# Edits to a minibinder against an Alishewanella Hpt sensor kinase

The starting design was a helical minibinder of 66 residues, set against a mostly helical face of the Hpt sensor hybrid histidine kinase from Alishewanella.

Target sequence, possibly a single domain: MSQACTELAILDLAILIEMYGDDSRETLESALSGFLAAAPPYIQSIKEASARRDLPALSAAAHSLKGIAALTGATQLAALCRQLELAARNADEHALAPLLVTFSDCWQQLQQQLRQQLKQLGVAGV

Starting design: MSEKDKKVLKKKLNYLLKNPDITSEEIKEELSDLSEELVEILLQIKEYLDNNEDEEAREFFREIMQ

Computed backbone of the complex, before any changes:
Amino acid sequence: MSQACTELAILDLAILIEMYGDDSRETLESALSGFLAAAPPYIQSIKEASARRDLPALSAAAHSLKGIAALTGATQLAALCRQLELAARNADEHALAPLLVTFSDCWQQLQQQLRQQLKQLGVAGV
Amino acid sequence: MSEKDKKVLKKKLNYLLKNPDITSEEIKEELSDLSEELVEILLQIKEYLDNNEDEEAREFFREIMQ
């Protein structure tokens, strides 16, 4: 298991705020809801590519998800996607198995934090 | 950069994040109504992300948005 990745923040809103120079509810809600909508197809693609051992497809899906996670402040998921991308590119199937477990756990936690943040942003706007 | 341009860039960054597989050619075609400066900024973000230079992408955008 990659302990270094699990020490990163699941969701770091400071990254979004610093990048946009803007902490408005509209900006944060738009970025977070956009990620929550865009990520699941790539999560599914990673799972399916892994199941059929299509390493190029796994690497491509991990690369795409990494980019959106990194700019959203999902720092742990982005790091795991980078490791998945590298392991798949190098055909390191031994490394892939534990990375996929950690990746799935991270995604579950991230979904919970994203939904919680969006709920709090909606309540703050009332 | 104008505040209007910054608002456009925020929306277009969200568009890129929702379409992470978009190519540079598609950015040029689908966002051709933007000024050349804004298209170049988005292309540079795309280039950083393609090369796994995620921190550089964030820092580049942050400097523009100041």

All structures and binding effects described here were computed, not measured.

Binder helices 1 and 4 covered the target's M19, Y20 and L71, with helix 3 also reaching that leucine. One binder loop placed P20 and D21 against target Y42 and S64, while N52 in another loop and the nearby D54 both engaged target K66.

## Mutant 1: A57G+R58V+R62E

These helix 4 edits were predicted to be strongly deleterious. Binder R58 had lain against target M19 and L71 and hydrogen-bonded to the A70 backbone, while binder R62 rested on target E18 and M19. No reliable binding pose remained. Lost arginine contacts, repulsion from target E18 and a helix-loosening glycine were all possible causes.

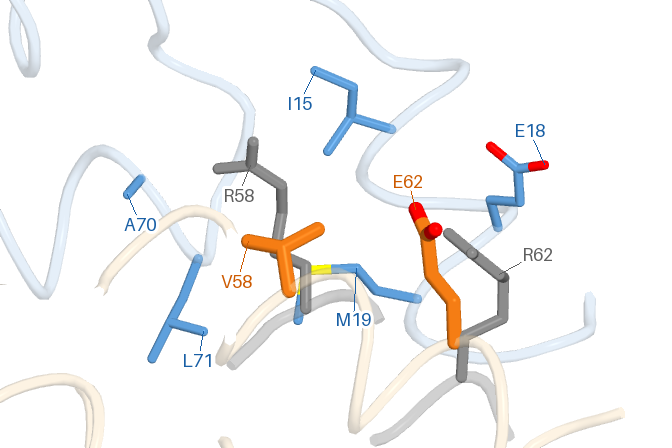
R58V+R62E near target E18, M19, A70 and L71, with old side chains gray, new ones orange and target residues blue. Dashes in these pictures mark polar contacts in a single prediction; the discussion ignores those that don't recur across predictions.

## Mutant 2: I45F+D50N+N52K

This mutant was predicted to bind far more weakly than the start, and could not be placed with confidence. Binder I45 and D50 had only grazed the target, whereas N52 had hydrogen-bonded to target H63 and K66. A lysine beside target K66 and R82 may have been repelled.

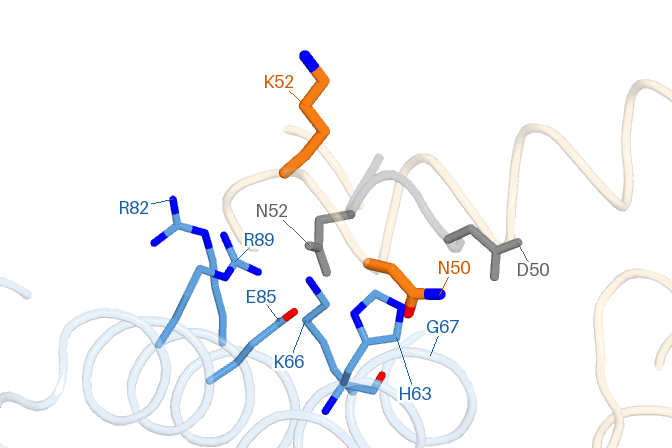
D50N+N52K beside target H63, K66, R82 and E85.

## Mutant 3: L49F+F61I+R62Q

Weaker binding was predicted for this combination, so the starting design stayed. Binder F49 added contacts with target H63 and G67, and binder I61 and Q62 still touched target M19. However, binder R58 lost target L71, suggesting that the edits disturbed neighbouring packing.

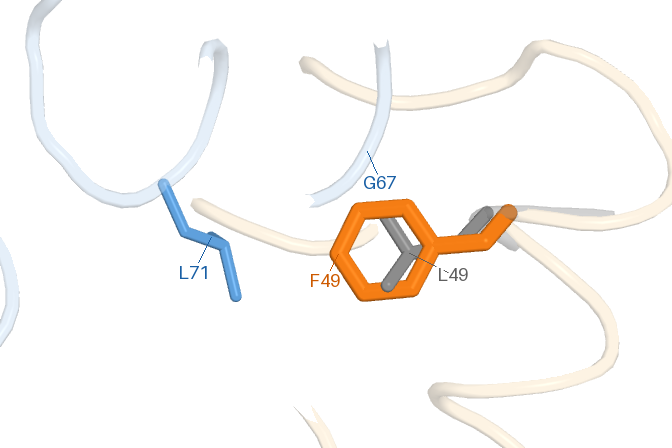
L49F next to target G67 and L71.

## Mutant 4: R62K

R62K was predicted to be beneficial and was carried forward. The lysine in helix 4 lay against target E18 and M19 just as the arginine had, preserving a positive charge near the glutamate. The unchanged contacts did not explain the gain.

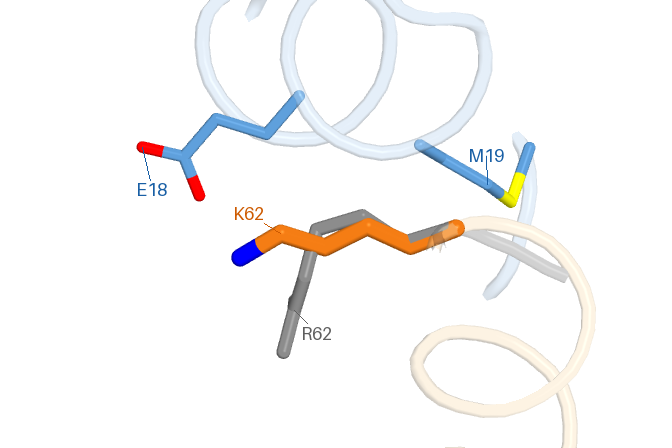
R62K alongside target E18 and M19.

## Mutant 5: L17I+D21N+F61L

Compared with the best design so far, this mutant was predicted to bind more weakly. Binder residue 17 lost target I68, and binder residue 61 lost target Y20. In the binder loop, N21 kept the hydrogen bonds to target Y42 and S64 but no longer packed against the tyrosine. Thinner packing may have outweighed a new salt bridge from binder K62 to target E18.

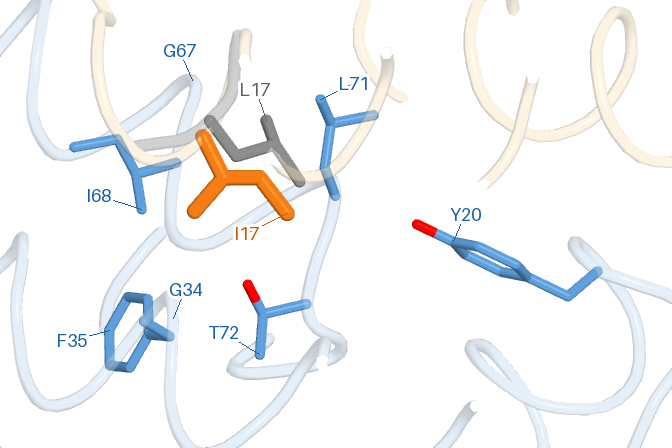
L17I among target F35, I68 and L71.

## Mutant 6: K10G+D50K+D54N

The prediction here was much weaker binding, with no dependable pose. The edits removed the charges behind two salt bridges, binder K10 to target D22 and binder D54 to target K66. That loss was a plausible cause, although glycine could also have destabilized helix 1.

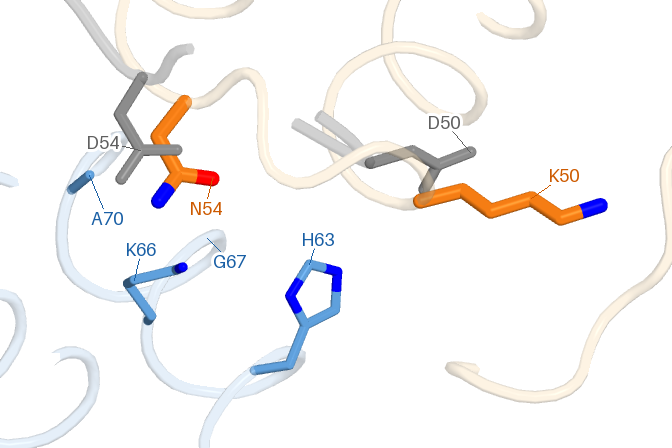
D50K+D54N near target H63, K66 and A70.

## Mutant 7: N14V+L17I+D21N

This mutant was predicted to bind more tightly and became the best design so far. In helix 1, V14 traded a hydrogen bond to target S30 for packing against target S30 and A31. Binder I17 now reached target A31 and F35 as well as L71, and binder N21 retained the loop's hydrogen bonds. Since L17I+D21N had also appeared in mutant 5, the difference lay in adding valine or keeping F61.

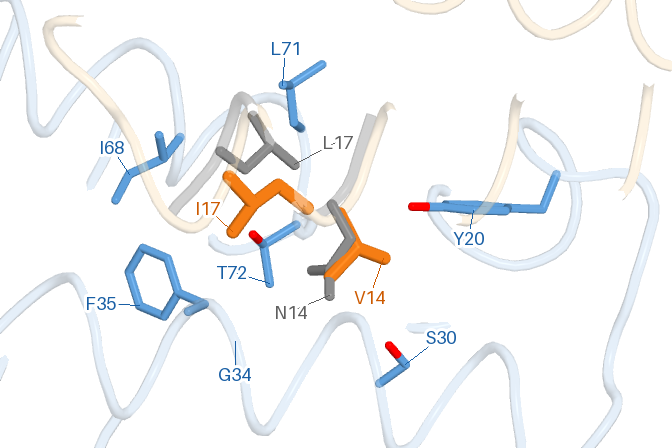
N14V+L17I facing target S30, F35, I68 and L71.

## Mutant 8: F61L

On its own, F61L was predicted to be neutral and was not adopted. The smaller side chain held target M19 but lost Y20, while binder R58 gained target I15. This design differed from mutant 5 only by N14V yet fared better, which pointed to the valine as helpful, perhaps by extending the nonpolar face of helix 1.

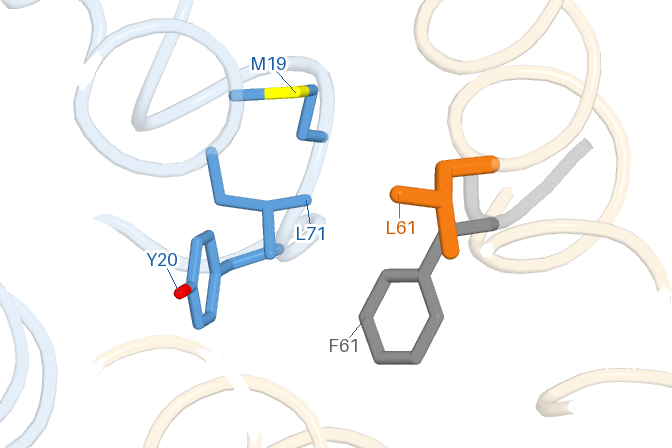
F61L beside target M19, Y20 and L71.

## Mutant 9: K10M+L16M+N52S

Together these edits were predicted to be highly deleterious, leaving no trustworthy pose. Methionine could not replace the salt bridge from binder K10 to target D22, and serine may have been too short for the hydrogen bonds from binder N52 to target H63 and K66. Binder L16 had made only marginal contact.

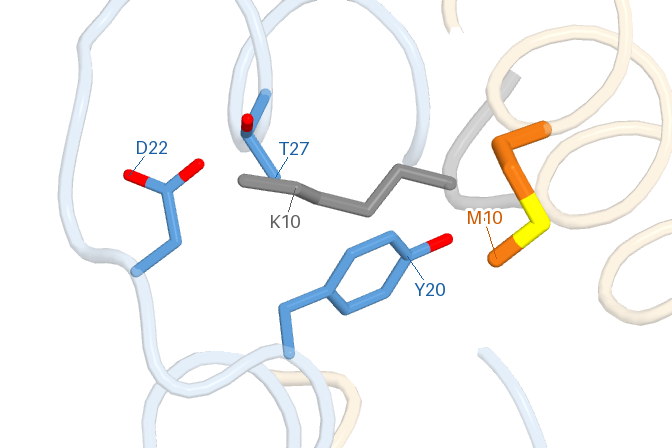
K10M near target Y20, D22 and T27, with the mutant overlaid on the earlier design's pose.

## Mutant 10: N52Q

N52Q alone was predicted to make the design bind far more weakly. The loop asparagine had hydrogen-bonded to target H63 and K66, and with glutamine the binder's placement became uncertain. Glutamine offers the same amide one methylene farther out, so this site appeared to depend on exact reach as well as polarity.

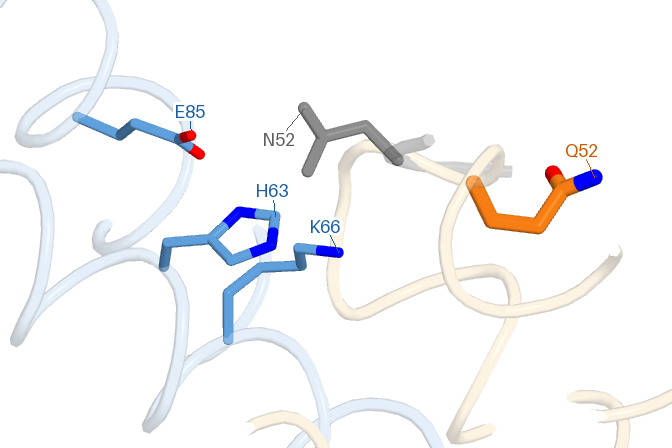
N52Q superimposed on the earlier design's pose, beside target H63, K66 and E85.

## Mutant 11: K11E

This charge reversal was predicted to be neutral and was left behind. Neither side chain at this helix 1 position made lasting contact with the target, which probably explained the tolerance.

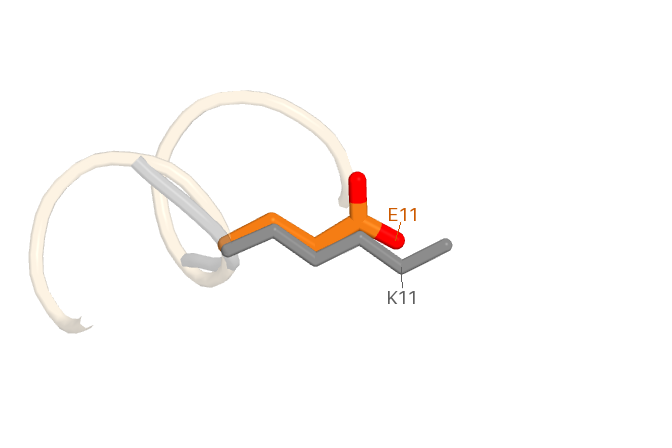
K11E, with no target residue near enough to show.

## Mutant 12: L42V+A57M+F61L

Tighter binding was predicted, and all three edits were carried forward. In helix 4, M57 reached target A70 and L71, where alanine had made no stable contact. Binder L61 kept target M19 and lost Y20, while V42 in helix 3 stayed off the interface. Because F61L alone had been neutral, the added nonpolar packing of M57 was a likely explanation, but its effect was never separated from that of L42V.

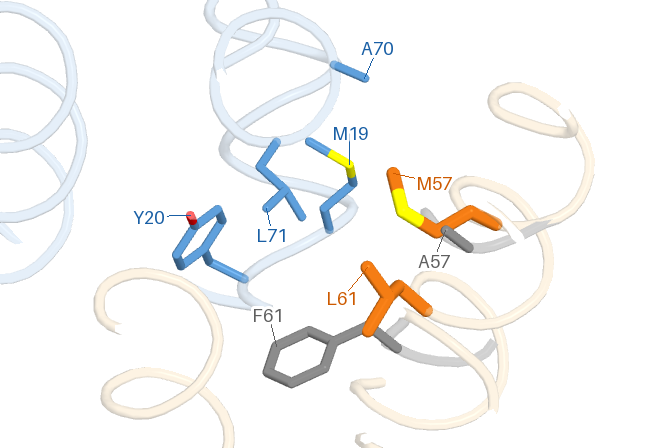
A57M+F61L against target M19, Y20, A70 and L71.

## Mutant 13: N21T

N21T left predicted binding about the same and was not kept. Binder N21 had hydrogen-bonded to target Y42 and S64, which threonine only brushed. Those bonds apparently added little, perhaps because water could satisfy the same groups.

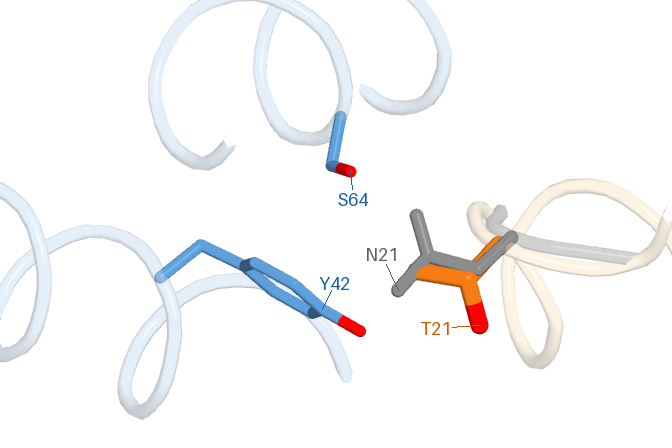
N21T next to target Y42 and S64.

## Mutant 14: K18H

K18H was predicted to be neutral, so the best design so far was unchanged. The helix 1 lysine had skimmed target G34 and A38. Histidine settled against that glycine and binder I17 gained target T72, but the extra contact brought no clear benefit.

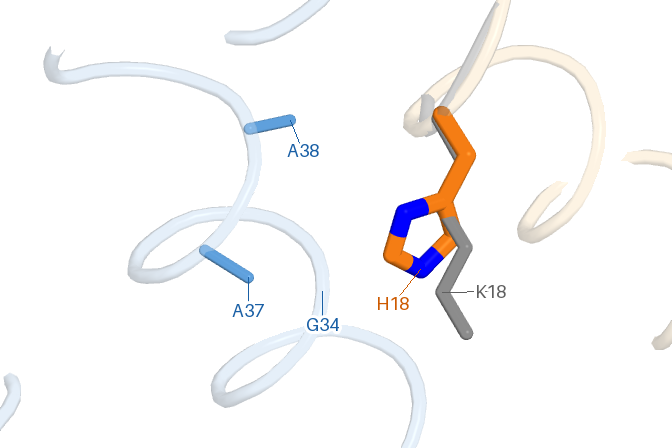
K18H by target G34, A37 and A38.

## Mutant 15: L16W+L49F+R58Y

With these aromatic replacements, the design was predicted to bind much more weakly and had no convincing pose. Binder L16 had grazed target L71, binder L49 had rested on it, and binder R58 had covered target I15 and M19. The rings may have crowded this patch. L49F had also featured in the weaker prediction for mutant 3, but was never tried alone.

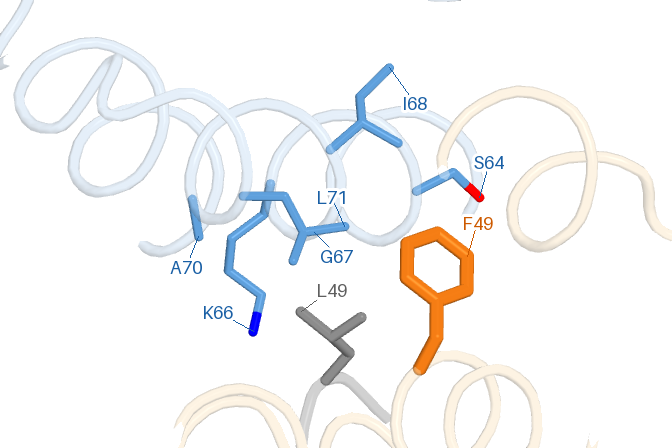
L49F among target K66, G67, A70 and L71.

## Mutant 16: N52R+D54K+L61F

This set was predicted to be severely deleterious, and no binding arrangement could be assigned reliably. Binder N52 had hydrogen-bonded to target K66, R82 and E85, and binder D54 had formed a salt bridge with target K66. Positive charges beside the target's lysine and arginine seemed a likelier cause than L61F, which restored a previously tolerated residue.

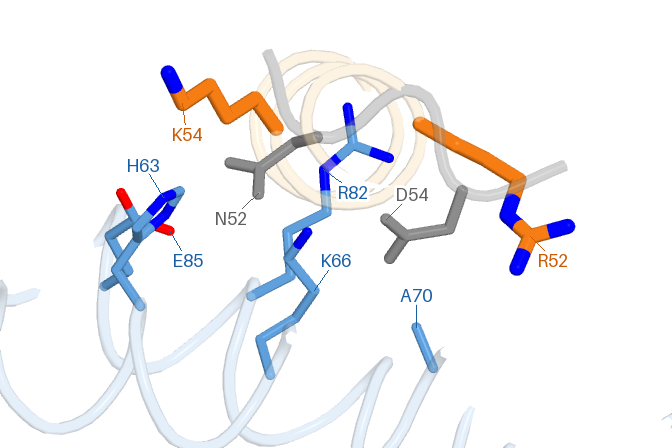
N52R+D54K laid over the earlier design's pose, near target K66, R82 and E85.

## The final design and what the target favors

The best design overall was mutant 12, which carried N14V+L17I+D21N+L42V+A57M+F61L+R62K. It was predicted to bind far more tightly than the start, with a confidently modelled interface.

Final sequence: MSEKDKKVLKKKLVYLIKNPNITSEEIKEELSDLSEELVEIVLQIKEYLDNNEDEEMREFLKEIMQ

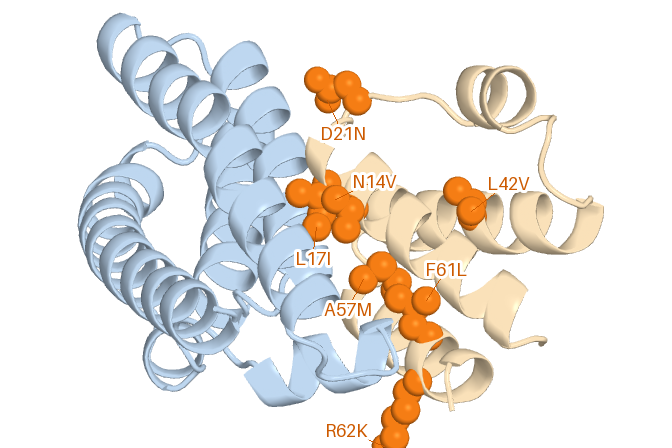
The final complex, with the target pale blue, the binder pale orange and side chains that differ from the start as orange spheres.

The predictions favored nonpolar side chains of moderate size across the interface: binder V14 and I17 along target S30 to G34, and binder I17, L49 and M57 around target L71. Target M19 and Y20 were covered by binder L13, R58, M65 and residue 61, where leucine or phenylalanine served. Binder P20 sat against target Y42, S64 and I68.

Among polar binder positions, the predictions most clearly favored asparagine at 52, where even glutamine was costly, and they preferred lysine to arginine at 62. They also supported keeping binder K10 opposite target D22 and binder D54 opposite target K66, although these were only changed alongside other edits. Binder positions 11, 18 and 21 tolerated the single replacements tried. The predictions argued against combinations that removed those salt bridges, replaced binder R58, brought positive charge toward target K66 and R82, or added bulky rings around target L71.